# Minibinder mutations against Vibrio glucosamine-6-phosphate deaminase

The target was glucosamine-6-phosphate deaminase from Vibrio.

Target sequence: MTLSTDTQNHELLPLLGATLIASQKVNFLLYQLMQPICKAHSSSQVQHLASKTSDQFLQGTTAELKPILLLLEESHLPLTINELLDFIYKRNIVSQQFWHVTDAEIKGGEKIANPVAFLRNLLSEYEAWQVKLETTLS

Starting binder: SESPEEAEERAEKSRKEAADERLEVMRNESAPVAEKKFKKILKEYKEENNVSDNSLKMQDLKHRIELFLELAKDKDQ

The predicted pose of the binder on its target:
Amino acid sequence: MTLSTDTQNHELLPLLGATLIASQKVNFLLYQLMQPICKAHSSSQVQHLASKTSDQFLQGTTAELKPILLLLEESHLPLTINELLDFIYKRNIVSQQFWHVTDAEIKGGEKIANPVAFLRNLLSEYEAWQVKLETTLS
Amino acid sequence: SESPEEAEERAEKSRKEAADERLEVMRNESAPVAEKKFKKILKEYKEENNVSDNSLKMQDLKHRIELFLELAKDKDQ
């Protein structure tokens, strides 16, 4: 084992942890922003979304996500549907699929070429998300 | 200077942004018309990114297409 290999392991795991925690905070800020809008909505199906917890709110199938996206279009919130879907996609990679994209030997699978660079970029994106969302909530 | 990995990440981001913009333009079309055009977007994205049908990138794009088709159906009502 070389020094550079040990250095990457020491950088990757803390970076993964920091990125995961940052994704949880962005998810919670999104929930704080959108949950009151759902609660005040006239449709009972949308009002039901307000009963979800923060970790459930941006989870699920096409049918479960559609009402949230419709609310996003109706609101004057500073994010697009594609930005929200991109957040969900990358959050799932970090939280559920990271082994699959870095270490797993999956036939026909796709791997992230530079996991450290991927996480650094994502953490930077989450920091920008946090600033934008906290400003909007203030 | 930019490394080959950094260049590919920038190119991938650009390709994804272009695909997302095509999806947004097609949101205003009727659902039957949009369905036919989405097959073309999927094929082109697969070729541009050199990925399999089972890749996470293709699964993500298919999921987004499903959501945009559902949004288009609502507007047709």

All structures and binding effects described here were computed, and only experiments could confirm them.

## Trial 1: D74N

D74N, in binder helix 3, left predicted binding essentially unchanged. Neither the starting design nor this neutral amide variant could be placed reliably on the target, so there were no contacts to compare. The starting design remained the parent.

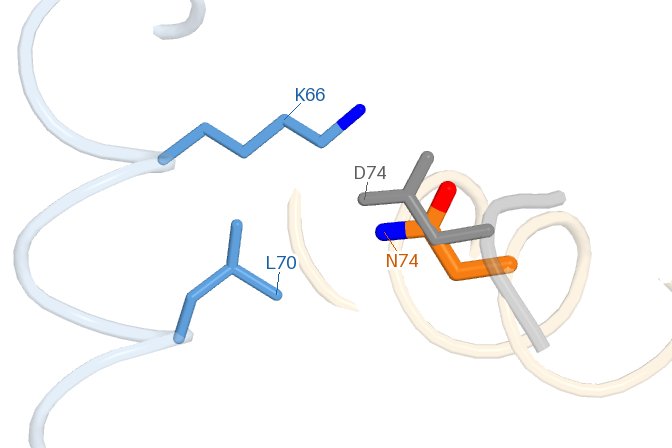
D74N beside target K66 and L70, with the old side chain in gray, the new one in orange and target residues in blue. Here and below, any dashes link polar atoms that lie close in one sampled model; the description keeps to bonds found in a majority of the models.

## Trial 2: D74E

D74E improved predicted binding. The binder now took up a defined position, with E74 forming a salt bridge to target K66 and resting against target L70. Glutamate keeps aspartate's charge and adds one methylene, so the extra reach probably supplied what aspartate and asparagine lacked. This variant became the parent.

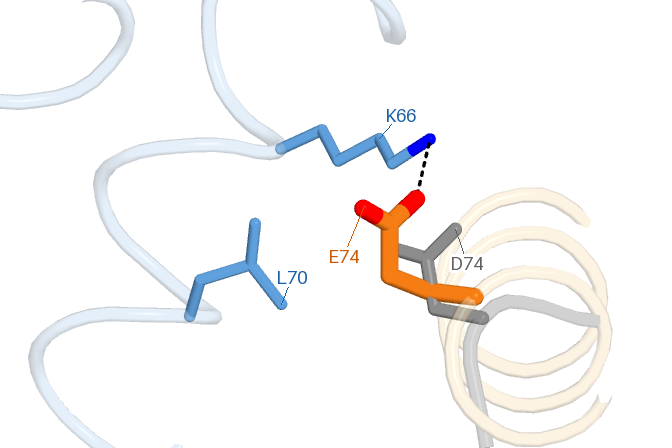
D74E with target K66 and L70.

## Trial 3: R64Y

With R64Y in helix 3, predicted affinity was much lower. The parent's R64 lay against target L85 and formed a salt bridge with target D86, using both its aliphatic stem and its charged tip. Tyrosine could not supply that charge, and the variant had no dependable binding geometry.

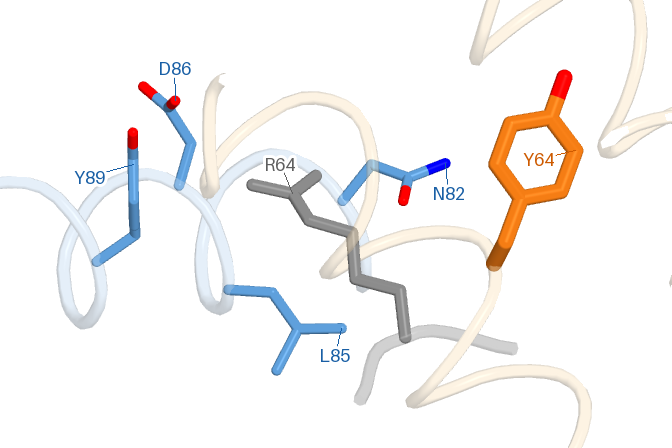
R64Y overlaid on the parent's pose, with target N82, L85, D86 and Y89.

## Trial 4: R64M

R64M was predicted to destabilize the complex greatly, and the binder's placement became uncertain. Methionine can mimic the flexible stem that met target L85 but cannot pair with target D86. Together with the tyrosine result, this suggested that hydrophobic contact alone was insufficient here.

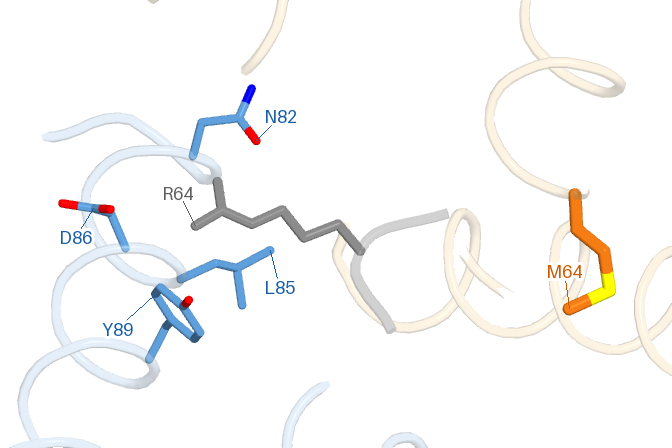
R64M overlaid on the parent's pose, with target N82, L85, D86 and Y89.

## Trial 5: E8V

E8V, in helix 1, made the modelled interaction much stronger. Neither residue at position 8 contacted the target consistently, and the changes appeared elsewhere. Binder E9 gained contact with target I112 and a hydrogen bond to the backbone of target A113, while binder F68 met target L85. Binder E5 and D20 lost their packing against target N114 and N82, respectively, and binder K16 lost its salt bridge to target D86.

Valine may have acted indirectly, by changing how helix 1 sat against the target. E8V/D74E became the parent.

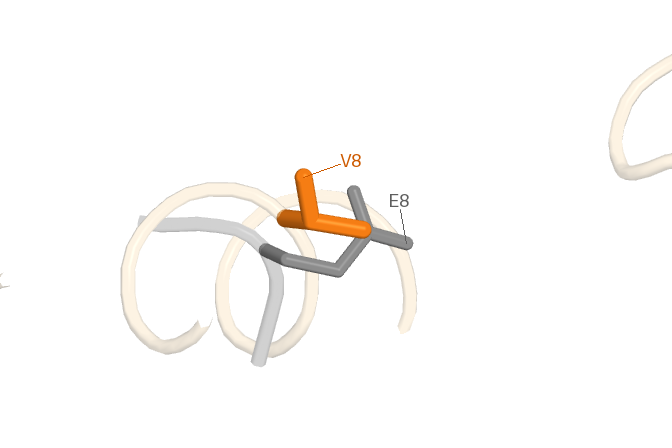
E8V with the earlier binder overlaid on the new pose and no target residue near enough to draw.

## Trial 6: L56I

Predicted binding was sharply reduced by L56I in helix 3. L56 had nestled against target Q97, H100 and E110, with a backbone hydrogen bond to E110. Isoleucine kept Q97 but otherwise met target Y89 and V101, and the backbone bonds from binder positions 56 and 57 to target E110 both disappeared. Branching closer to the backbone probably displaced this end of the helix.

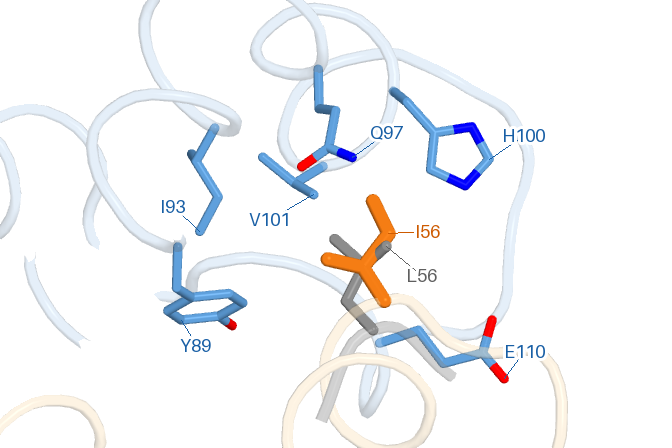
L56I among target Y89, I93, Q97, H100, V101 and E110.

## Trial 7: A11S

A11S in helix 1 was predicted to be very harmful. Neither residue had a persistent target contact, yet binder E9 lost target I112, and binder L56 and K57 lost their backbone bonds to target E110. Binder E12 also came close to that glutamate, bringing like charges together. Serine, more polar and less helix-favoring than alanine, may have disturbed the binder's own structure.

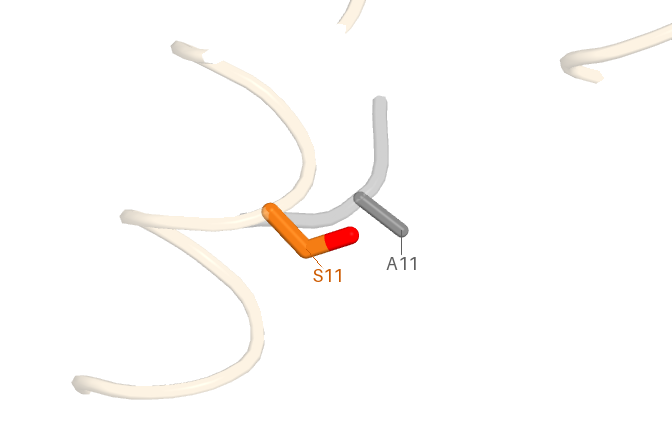
A11S, with no target residue close enough to show.

## Trial 8: A19S

A19S, also in helix 1, gave a much lower predicted affinity. Alanine had made no lasting target contact, whereas S19 touched target N82 and formed a backbone hydrogen bond to it. However, the binder shifted: its D20 lost a backbone bond to that same asparagine, and its E9 left target I112 and A113. The new contacts apparently did not repay those losses.

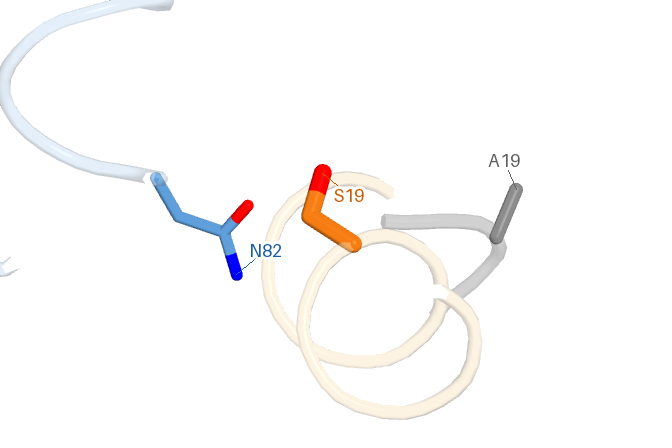
A19S near target N82, with the earlier binder overlaid on the new pose.

## Trial 9: K57S

The modelled interaction became far weaker with K57S in helix 3. K57 had hydrogen-bonded to target E110 through its backbone, and the variant could not be positioned with confidence. Serine has the same backbone atoms, so that contact alone did not explain the result. Reduced helix stability or the lost positive charge may have contributed.

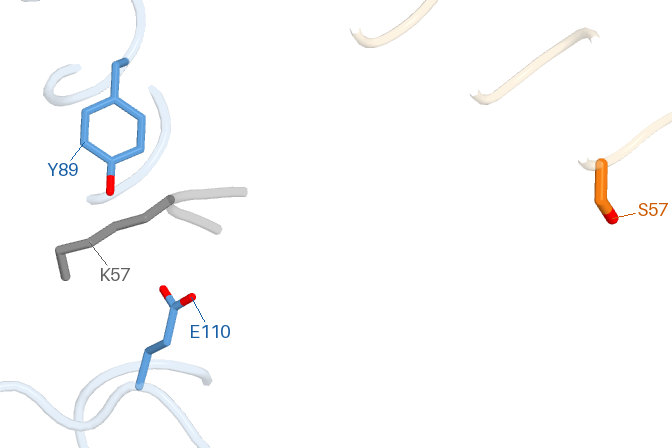
K57S overlaid on the parent's pose, with target Y89 and E110.

## Trial 10: L67V

L67V in helix 3 greatly reduced predicted binding. Leucine had spanned target T62, L65, L69 and L85, while valine reached only L69 and L85. Binder E9 also lost its contacts with target I112 and A113. The shorter side chain probably left this largely hydrophobic patch underfilled.

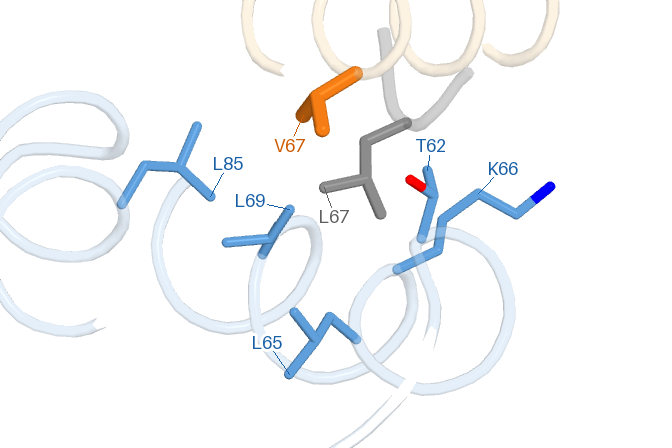
L67V against target T62, L65, K66, L69 and L85.

## Trial 11: E24G

Predicted affinity was lower with E24G in helix 1. E24 had only grazed target I81 and N82, and glycine retained a marginal contact with N82. Binder R64 lost its hydrogen bond to that asparagine. With so little direct contact at stake, the cost may have come from glycine loosening the helix.

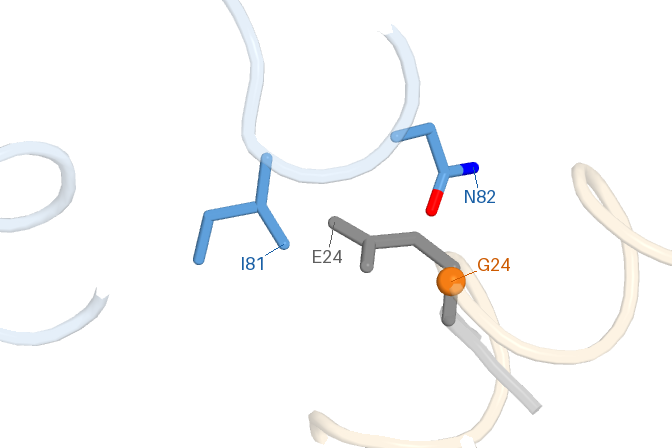
E24G beside target I81 and N82.

## Trial 12: E66Q

E66Q in helix 3 was predicted to destabilize the complex severely. Binder E66 had formed a hydrogen bond with target T62, and no reliable arrangement emerged for the variant. Glutamine is similar in length and can also hydrogen-bond, which suggested that the charged carboxylate mattered.

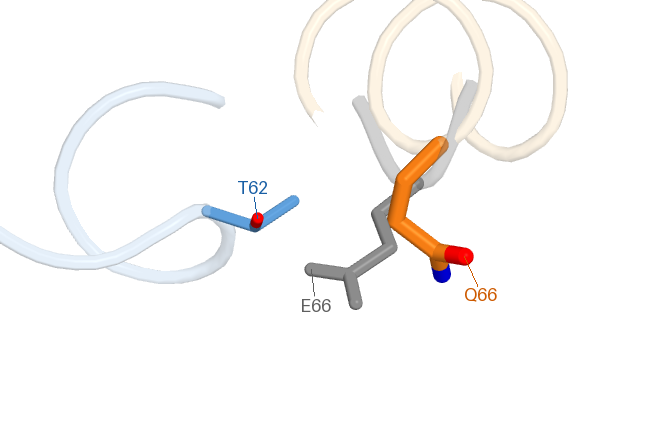
E66Q with target T62.

## Trial 13: F68L

F68L in helix 3 weakened the modelled interaction substantially. The phenyl ring had covered target I81 and L85, whereas leucine merely brushed I81. Binder E9 lost its contacts with target I112 and A113, and binder D20 lost its backbone bond to target N82. Although still hydrophobic, leucine seemed too small to replace the ring.

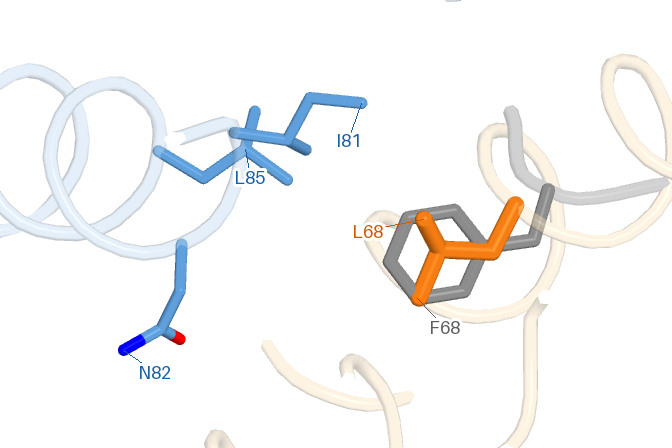
F68L beside target I81, N82 and L85.

## Trial 14: E74M

E74M lowered predicted affinity by a large margin. Methionine still lay against target K66 and L70, but the salt bridge to K66 was gone, and binder L71 lost contact with target L69. Taken with aspartate and asparagine, this suggested that position 74 needed both length and negative charge.

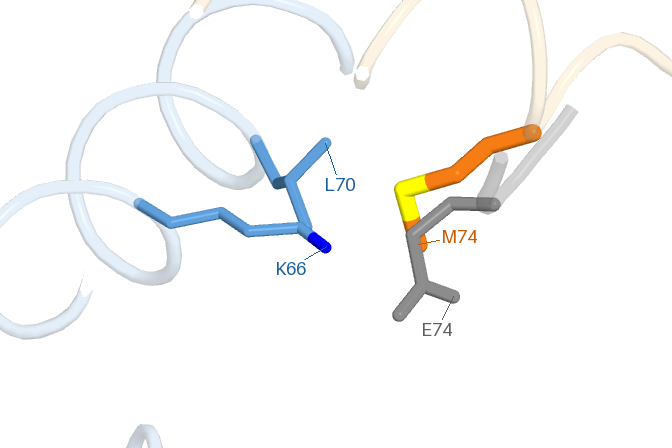
E74M with target K66 and L70.

## Trial 15: E9L

E9L in helix 1 was predicted to be strongly harmful. Glutamate had contacted target I112 and hydrogen-bonded to the backbone of target A113. Leucine, whose side chain cannot make that bond, moved to target A117. Binder F68 lost target L85, and the contacts shed with E8V returned. This reversal supported the idea that E9 helped hold the parent's arrangement.

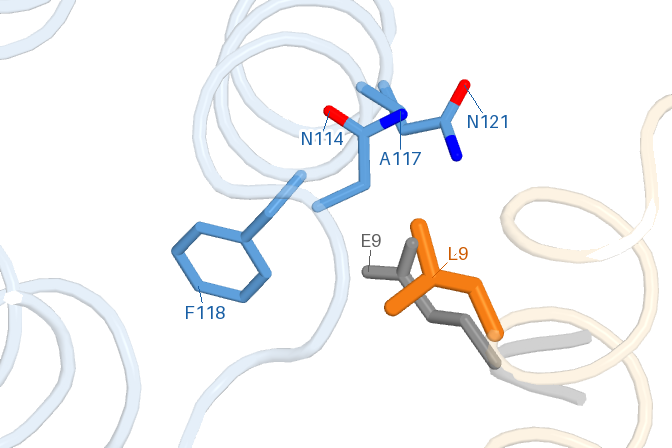
E9L with target N114, A117, F118 and N121, the earlier binder overlaid on the new pose.

## Trial 16: E66Y

Predicted binding fell steeply with E66Y. In place of a complex with binder E66 hydrogen-bonded to target T62, the variant had no well-defined placement. Tyrosine's hydroxyl, carried on a bulky neutral ring, appeared to be a poor substitute for the carboxylate.

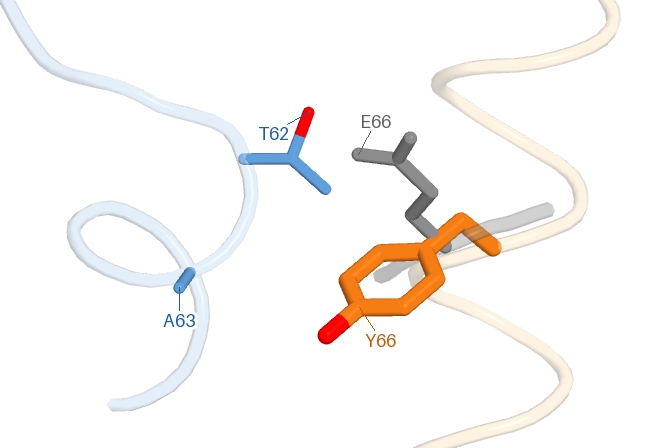
E66Y near target T62 and A63.

## Trial 17: E66N

With E66N, the modelled interaction was much weaker. The binder could still be placed, but asparagine lost the bond to target T62 and found no other steady partner. Binder E9 left target I112 and A113, and binder F68 left target L85. Shorter reach may have contributed, although the loss of charge was what all three replacements shared.

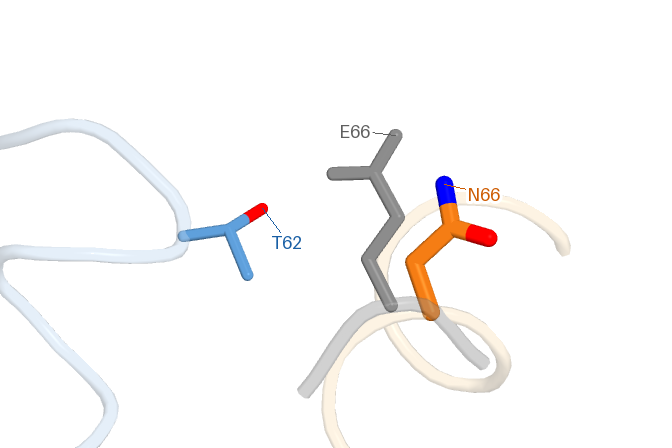
E66N with target T62.

## Trial 18: L56F

L56F led to a far lower predicted affinity. Phenylalanine kept the contact and backbone bond with target E110 but exchanged target Q97 and H100 for V101. Binder K57 lost its own bond to target E110, and binder E9 lost target I112 and A113. As with isoleucine, a different hydrophobic shape seemed to fit this site less well.

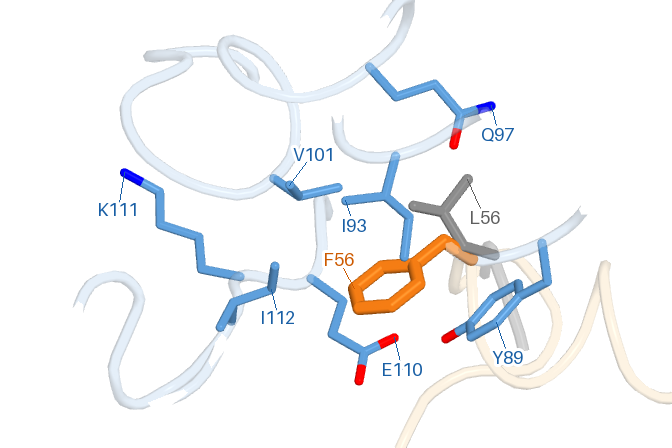
L56F among target Y89, I93, Q97, V101, E110, K111 and I112.

## The E8V/D74E design

The best design overall was E8V/D74E, which had a confidently modelled interface and much higher predicted affinity than the starting binder.

Final binder: SESPEEAVERAEKSRKEAADERLEVMRNESAPVAEKKFKKILKEYKEENNVSDNSLKMQDLKHRIELFLELAKEKDQ

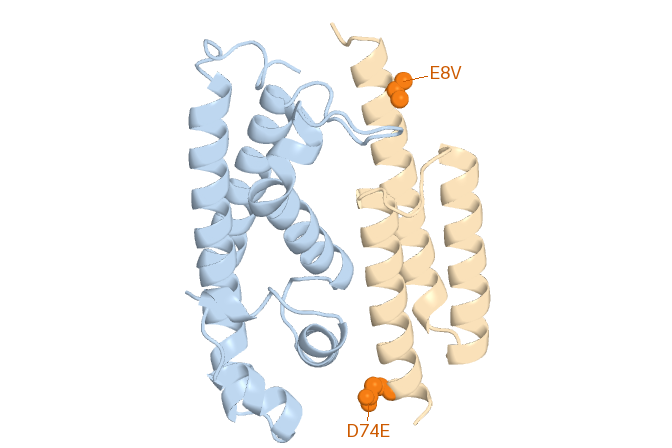
The whole final complex, with the target in pale blue, the binder in pale orange and the E8V/D74E side chains as orange spheres.

## What the predictions favored

Binder helix 3 carried most of the interface. The predictions favored leucine at 67 against target T62, L65, L69 and L85, and phenylalanine at 68 against target I81 and L85. Binder L71, which was not varied, extended this hydrophobic surface to target L69 and L70. Near the start of the helix, leucine was preferred at 56, against target Q97 and H100, with the backbones of binder L56 and K57 bonded to target E110.

Around these contacts, the predictions favored long, charged binder side chains: arginine at 64 for target N82 and D86, glutamate at 66 for target T62, and glutamate at 74 for target K66. Further salt bridges joined binder E70 to target K66, and binder R27 and K75 to target E73, but their contributions were not tested.

On helix 1, the favored combination was glutamate at 9, facing the target loop at I112 and A113, and valine at 8, whose benefit appeared to be indirect.

The predictions argued against shrinking or reshaping the hydrophobic side chains at binder positions 56, 67 and 68, and against removing the charges at 9, 57, 64, 66 and 74. They also disfavored serine at 11 or 19 and glycine at 24, even though the original residues there made little or no contact with the target.